Target, a vertebrate protein-tyrosine-phosphatase: MLQLCRITDALLISNARSACSDELVRQEGVTLCINVSKQQPFPSARVGTLRVPVYDDPAENLYRHLDRCADAVRGEEGRGGTTLVYCKNGRSRSAAVCAAYLMKHHSLSLADAFQMVKTARPVVEPNPGFWAQLEKYEQELERRRAEESGDLTAPPR

Starting binder, a 93-residue minibinder: SERARRDYRRMRRRVRWKLERYRPRLSPEKYRELRRRARELLREHRRLLPSENPVVPSYAPGMTLEDALEDQFDDVIDALMFALDDVIMELLR

Computed backbone of the complex, before any changes:
């Protein structure tokens, strides 16, 4: 079954076959496609494109792409657009990227971010390496927020 | 072959990861049944791995053989994960 799964007003997740339906892409108002794969195609529709060329393997470095992808979704949202994030099966790679966006720009824990993605697309399950990378990203985001808050005041003794 | 052993280890890791996420949601008896069913599914899907049934795939311009084999591996994993989801949903009922 072809479907684009909606996580937020600005964010959809799917497999590649669904993402390559120009009709669905147009119907859902997709303006940016983030394709988390080495070889899966982009739709023929006139949309923005961003490729993240990784296999679905625990040894792949997805972490290095998370910040840029999360910001790409947010930037598109700020322009009134809607982003579709997909990989071949819409199970692991794309789910990890969606969780990263939710953690960064909705200030969610990894657990809560993942639950939002899982609710939208029940089959999602990042591989264990990507899960570990998401935990690392969560810690990094927490560190950044603590530094931003602490820069304004000295803590009491 | 080495690729076959590597791919089977990758498949087993994905199954173990999935089962561990559901362990707290199942009774010990149901979790033992899930493990039993998972072992059967692993045996069945192992035979579908591209390293077990080597056919030179047709592939698009710019796609390497490695990319095509990884794509076929993803197909087998997706099928296995769907089959496990069915078992898990049955046991959670």
């Amino acid at each position: 079954m072809l479907q684009l799964c909606r996580i937020t007003d600005a964010l959809l997740i799917s497999n590649a076959r669904s993402a390559c339906s120009d009709e669905l892409v147009r119907q859902e108002g997709v303006t940016l496609c983030i394709n988390v794969s080495k070889q899966q195609p982009f739709p023929s529709a006139r949309v923005g494109t961003l490729r993240v060329p990784v296999y679905d393997d625990p040894a792949e470095n997805l972490y290095r792409h998370l910040d840029r992808c999360a910001d790409a979704v947010r930037g598109e949202e700020g322009r009134g657009g809607t982003t579709l994030v997909y990989c071949k099966n819409g199970r692991s790679r794309s789910a990890a990227v969606c969780a990263a966006y939710l953690m960064k720009h909705h200030s969610l824990s990894l657990a809560d971010a993942f639950q939002m993605v899982k609710t939208a697309r029940p089959v999602v399950e990042p591989n264990p390496g990507f899960w570990a990378q998401l935990e690392k990203y969560e810690q990094e985001l927490e560190r950044r927020r603590a530094e931003e808050s602490g820069d304004l005041t000295a803590p009491p003794r | 072959s080495e690729r076959a052993r590597r791919d089977y280890r990758r498949m087993r890791r994905r199954v173990r990861w999935k089962l561990e996420r559901y362990r707290p949601r199942l009774s010990p008896e149901k979790y033992r049944e899930l493990r039993r069913r998972a072992r059967e599914l692993l045996r069945e899907h192992r035979r579908l791995l591209p390293s077990e049934n080597p056919v030179v795939p047709s592939y698009a311009p710019g796609m390497t053989l490695e990319d095509a084999l990884e794509d076929q591996f993803d197909d087998v994993i997706d099928a296995l994960m769907f089959a496990l989801d069915d078992v898990i949903m049955e046991l959670l009922r």

The site was mostly loops. Binder helix 1 lay against target Asp56, Asp57 and the stretch from Glu125 to Trp131. Binder helix 3 met target Gln39, Gln40 and Tyr55 and presented acidic side chains to target Lys88, Arg91 and Arg93. All structures and binding effects here were computed, not measured in a laboratory.

## Step 1: K18S

The model suggested that K18S left affinity much higher than before. In helix 1, binder Lys18 had formed a salt bridge with target Glu125 but sat near the positive target Arg91. Serine hydrogen-bonded to Glu125 instead, so relief of charge repulsion may explain the gain. This became the current lead.

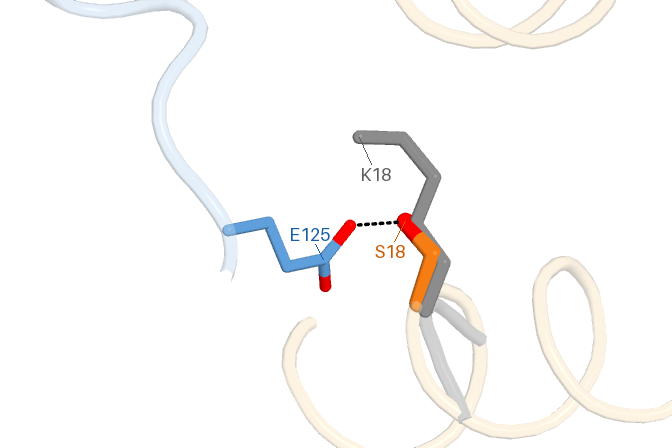
K18S beside target Glu125, with the old side chain gray, the new one orange and target residues blue. Throughout, dashed lines are the polar contacts of just the one model drawn; the text counts only contacts that most of the models share.

## Step 2: M81F

The M81F variant was predicted to perform better than the current lead, and replaced it. Both methionine and phenylalanine at this helix 3 position only grazed target Arg91 and Glu125, so the contacts did not explain the improvement.

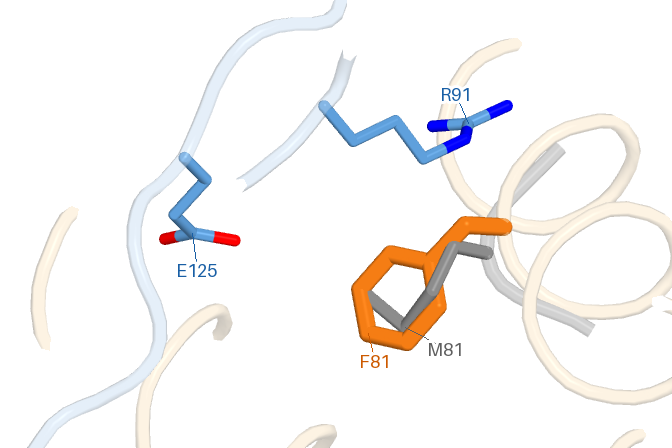
M81F with target Arg91 and Glu125.

## Step 3: D71R and D78Y

Grafting D71R and D78Y onto the current lead greatly loosened its predicted grip, and both were dropped. In helix 3, binder Asp71 had paired with target Lys88, and binder Asp78 with target Arg91. The variant could not be placed reliably. Removing both acids and adding a positive charge probably suited this basic patch poorly.

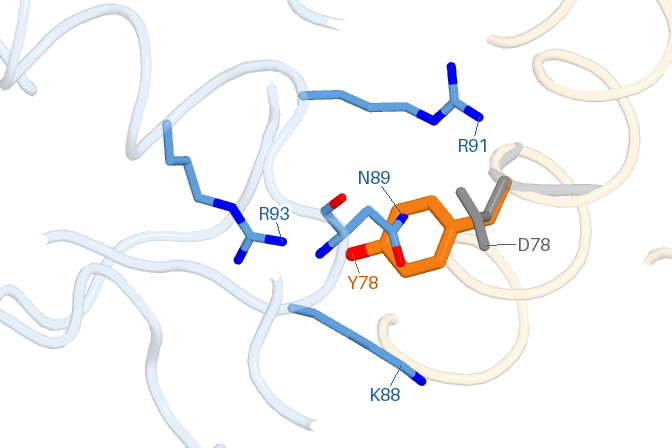
D78Y laid onto the earlier pose, with target Lys88, Asn89, Arg91 and Arg93.

## Step 4: D67E and D74E

Computed affinity after D67E and D74E turned out far lower, so the lead stayed. In helix 3, binder position 67 traded its hydrogen bond to target Tyr55 for one to target Gln39, while position 74 kept its salt bridge to target Arg93. Several helix 1 contacts also disappeared. Charge was conserved, so the extra length may have shifted the fit.

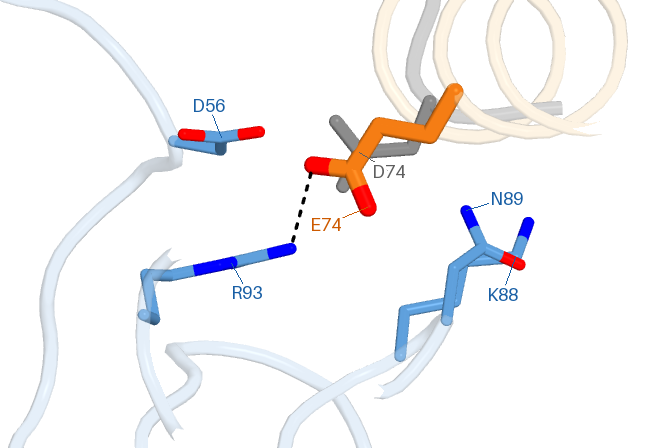
D74E with target Asp56, Lys88, Asn89 and Arg93.

## Step 5: D78G

For D78G, the model returned severely impaired binding, and the change was discarded. Binder Asp78 had rested against target Asn89 and formed a salt bridge with target Arg91. Glycine lost the bridge and hardly reached Asn89. It also tends to destabilize helices, which may have added to the cost.

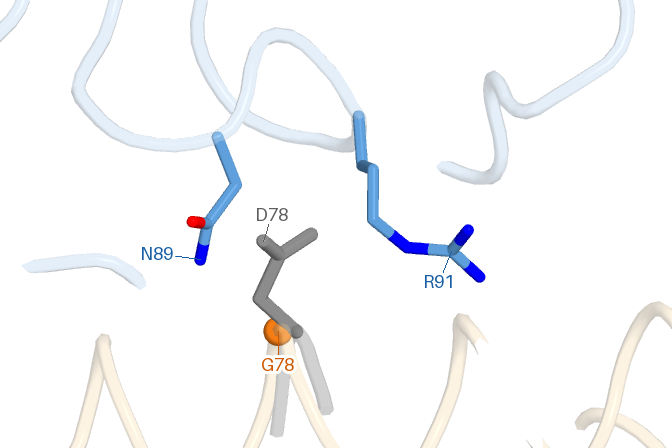
D78G with target Asn89 and Arg91.

## Step 6: E70L and D85H

The model put affinity much lower with E70L and D85H, and neither was kept. In helix 3, binder Glu70 had leaned on target Tyr55, near the like-charged target Asp57, and binder Asp85 had paired with target Arg91. No dependable pose emerged. Losing that salt bridge was a plausible cause, but either change could have been responsible.

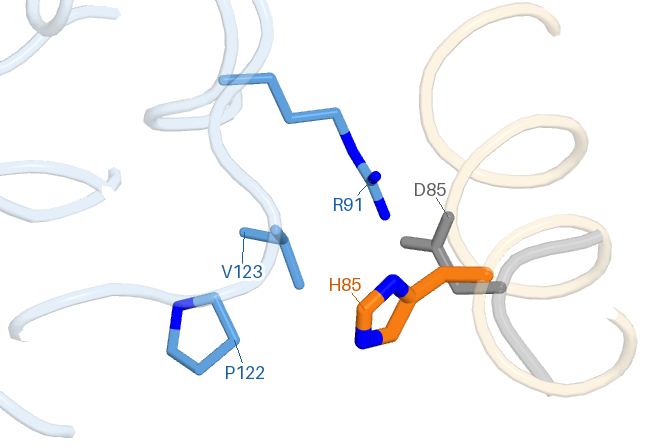
D85H laid onto the earlier pose, with target Arg91, Pro122 and Val123.

## Step 7: R14Y

The R14Y variant performed far worse than the current lead in the prediction and was set aside. In helix 1, binder Arg14 had formed a salt bridge with target Asp56 and touched target Asn127. Tyrosine kept the Asn127 contact, reached target Pro58 and hydrogen-bonded to the Asp56 backbone. These apparently could not replace the charge pair.

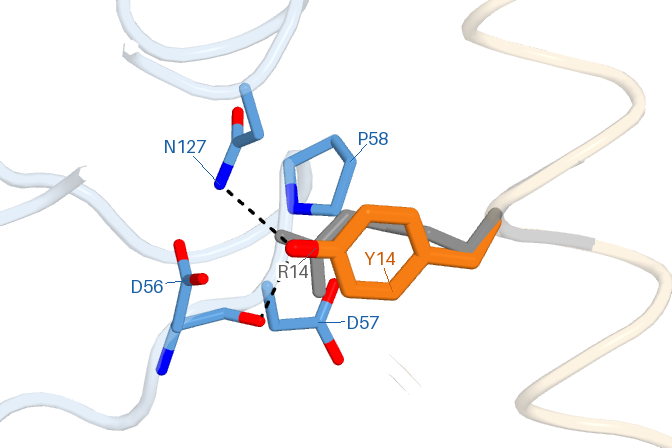
R14Y, with the old binder laid onto the new pose, beside target Asp56, Asp57, Pro58 and Asn127.

## Step 8: S18Y and F81Y

Adding S18Y and F81Y sharply weakened the modelled grip, so neither was retained. Binder Tyr18 lay against target Glu125 without serine's hydrogen bond. Binder Tyr81 settled against target Arg91, and binder Asp85 lost its salt bridge to that arginine. The lost polar contacts may have mattered, though the changes were not separated.

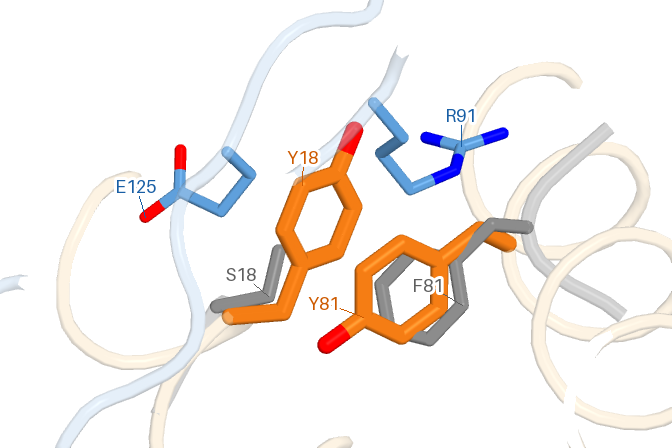
S18Y and F81Y with target Arg91 and Glu125.

## Step 9: M63I and E70D

Predicted affinity following M63I and E70D came out far lower, and the lead was unchanged. Binder Met63, in a loop, had touched target Gln39, and binder Glu70 had lain against target Tyr55. Both replacements had shorter reach, which might have mattered, but the variant's placement was too uncertain to tell.

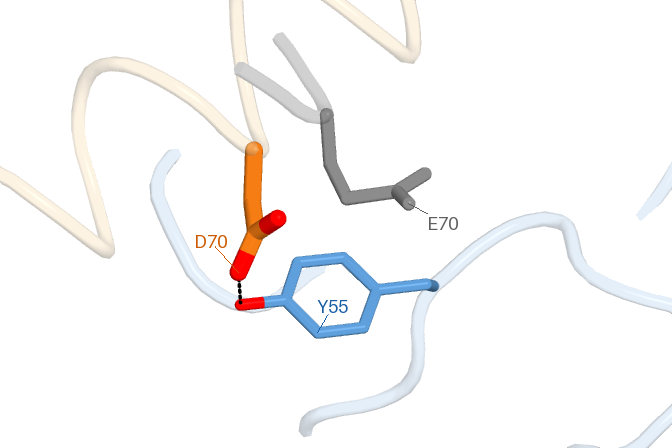
E70D with target Tyr55.

## Step 10: D67Q

The prediction for D67Q was greatly impaired binding, and it was not carried forward. Binder Asp67 had sat against target Tyr55 and hydrogen-bonded to it, whereas the glutamine variant found no reliable pose. Together with step 4, this suggested that the short aspartate fitted better than longer polar side chains.

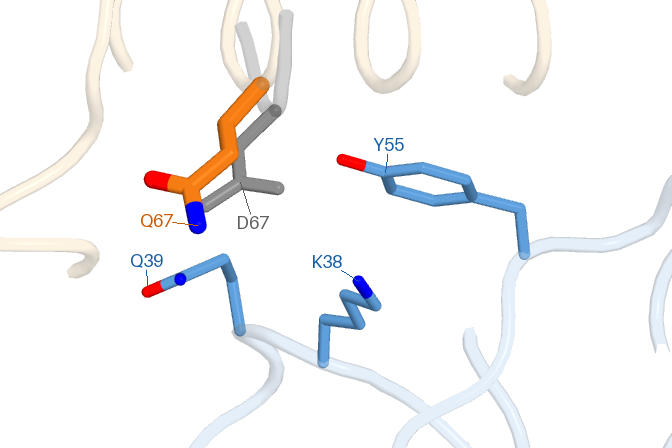
D67Q laid onto the earlier pose, with target Lys38, Gln39 and Tyr55.

## Step 11: R10Y

The model indicated that R10Y left affinity much lower, so arginine stayed. Binder Arg10, in helix 1, had formed a salt bridge with target Asp57, which neutral tyrosine could not do. The variant could not be positioned with confidence, consistent with this acidic loop favoring positive partners.

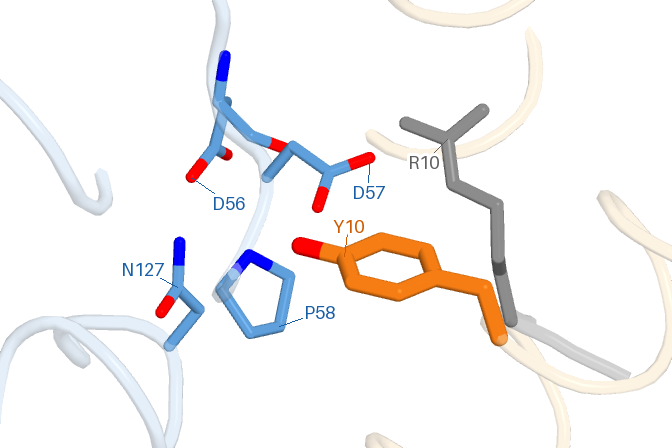
R10Y laid onto the earlier pose, with target Asp56, Asp57, Pro58 and Asn127.

## Step 12: R13F and F82T

The variant with R13F and F82T was predicted to outperform the current lead, and took its place. In helix 1, binder Arg13 had touched target Pro58, while Phe13 rested on target Pro128, a natural partner for an aromatic ring. In helix 3, binder Phe82 had only brushed target Arg91, while Thr82 hydrogen-bonded to it. Either or both could have supplied the gain.

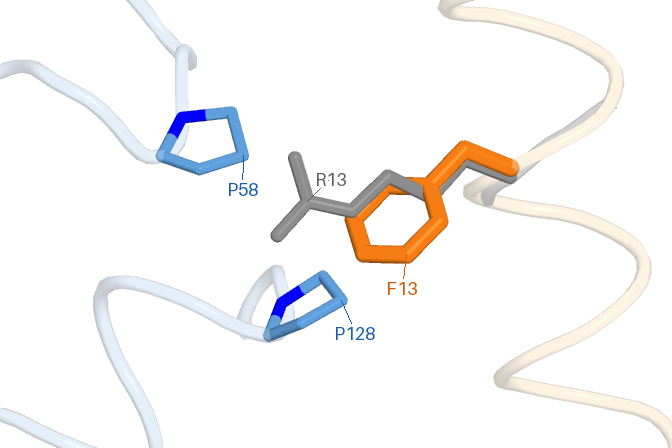
R13F with target Pro58 and Pro128.

## Step 13: S18H

Introducing S18H left the predicted grip about the same, and serine was retained. Binder His18 kept the hydrogen bond to target Glu125 and also lay against it, while binder Arg21 stopped nestling against that glutamate. Position 18 thus seemed to tolerate a larger, mostly neutral side chain if the hydrogen bond survived.

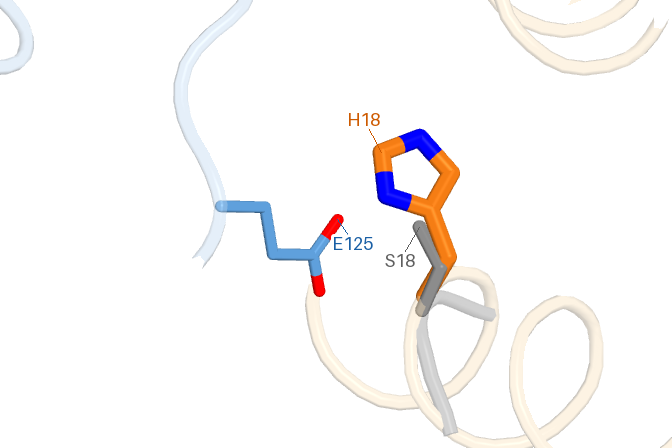
S18H with target Glu125.

## Step 14: R14Y and D74E

Computed affinity with R14Y and D74E turned out lower, and the pair was dropped. Binder Tyr14 touched target Pro58, Asn127 and Pro128 but again gave up the salt bridge to target Asp56. Binder Glu74 still paired with target Arg93, while binder Asp71 lost a backbone hydrogen bond with target Lys88. Given step 7, R14Y was the likelier cause.

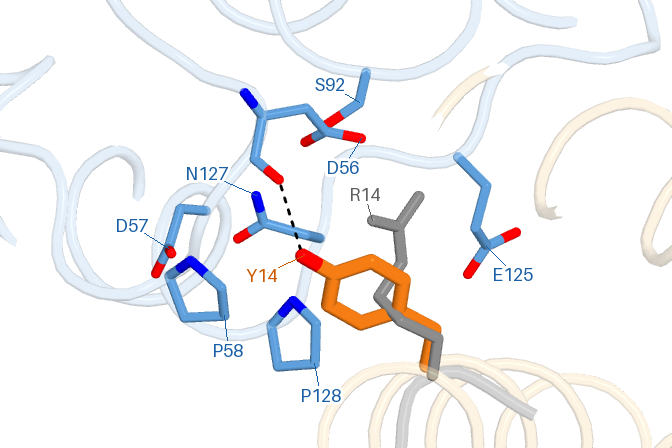
R14Y with target Asp56, Asp57, Pro58, Ser92, Glu125, Asn127 and Pro128.

## Step 15: D78S

For D78S, the model gave impaired binding, so the lead stood. Binder Ser78 preserved the contact with target Asn89 but not the salt bridge to target Arg91. As with glycine, the missing negative charge was the simplest explanation.

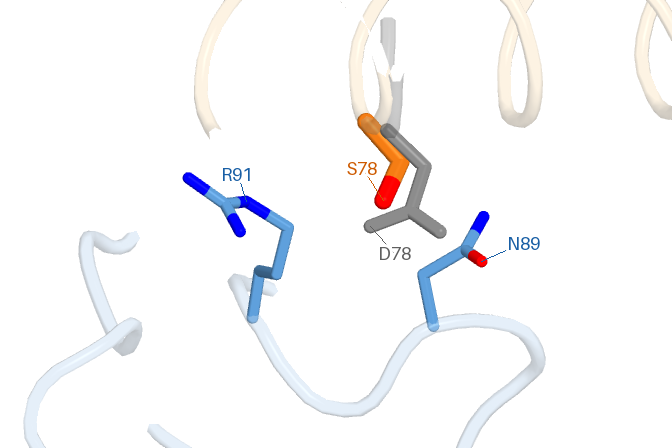
D78S with target Asn89 and Arg91.

## Step 16: R14Y and I77Q

The model suggested that R14Y with I77Q left affinity lower than before, and neither was adopted. Binder Tyr14 now hydrogen-bonded to the backbone of target Glu125 and lay along target Pro126, Asn127 and Pro128. In helix 3, binder Ile77 had made no consistent target contact, and glutamine only skimmed target Asp56. Again, the lost salt bridge from position 14 probably outweighed the new contacts.

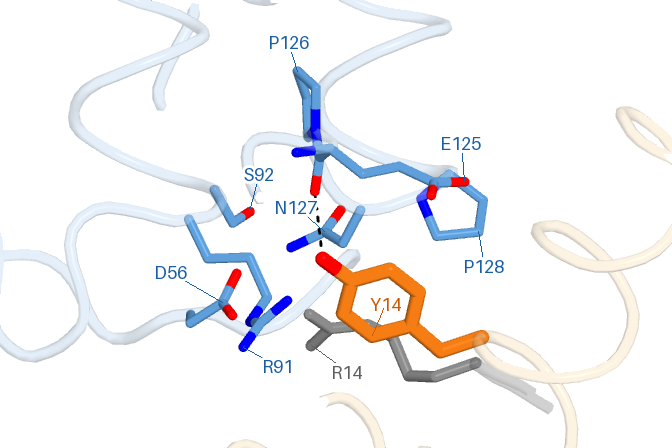
R14Y with target Asp56, Arg91, Ser92, Glu125, Pro126, Asn127 and Pro128.

## The resulting design

The best design came from step 12 and carried R13F, K18S, M81F and F82T. It was predicted to bind far better than the start, with a confidently modelled interface.

Final binder: SERARRDYRRMRFRVRWSLERYRPRLSPEKYRELRRRARELLREHRRLLPSENPVVPSYAPGMTLEDALEDQFDDVIDALFTALDDVIMELLR

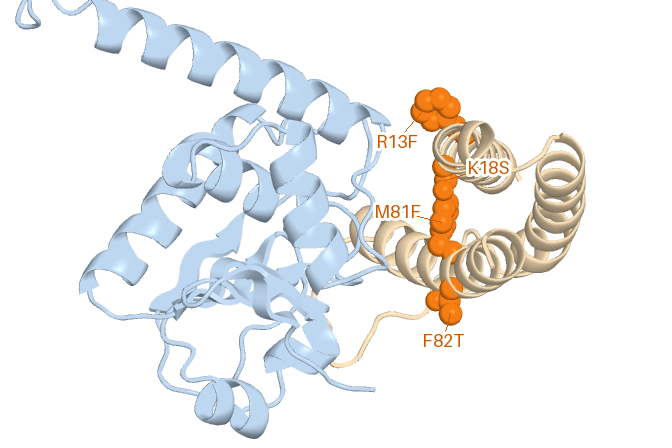
The final complex, with the target pale blue, the binder pale orange and the changed side chains as orange spheres.

## What this target wants

The predictions favored matching charges on both helices. Binder Arg10 and Arg14 served target Asp57 and Asp56. Binder Asp71 and Asp75 paired with target Lys88, Asp74 with target Arg93, and Asp78 and Asp85 with target Arg91. Of these, binder positions 10, 14 and 78 had the clearest support, having been changed alone.

Around those pairs, the predictions favored a short acid at binder position 67 for target Tyr55, and a neutral hydrogen-bonding residue at position 18 for target Glu125. Binder Trp17 covered target Pro128 and Trp131, although it was never varied. Binder Phe13 and Thr82 were supported only as a pair, and Phe81 helped for unclear reasons.

The predictions argued against lysine at binder position 18, lengthening Asp67, neutralizing Asp78, and trading Arg10 or Arg14 for tyrosine, even where the ring touched more of the target.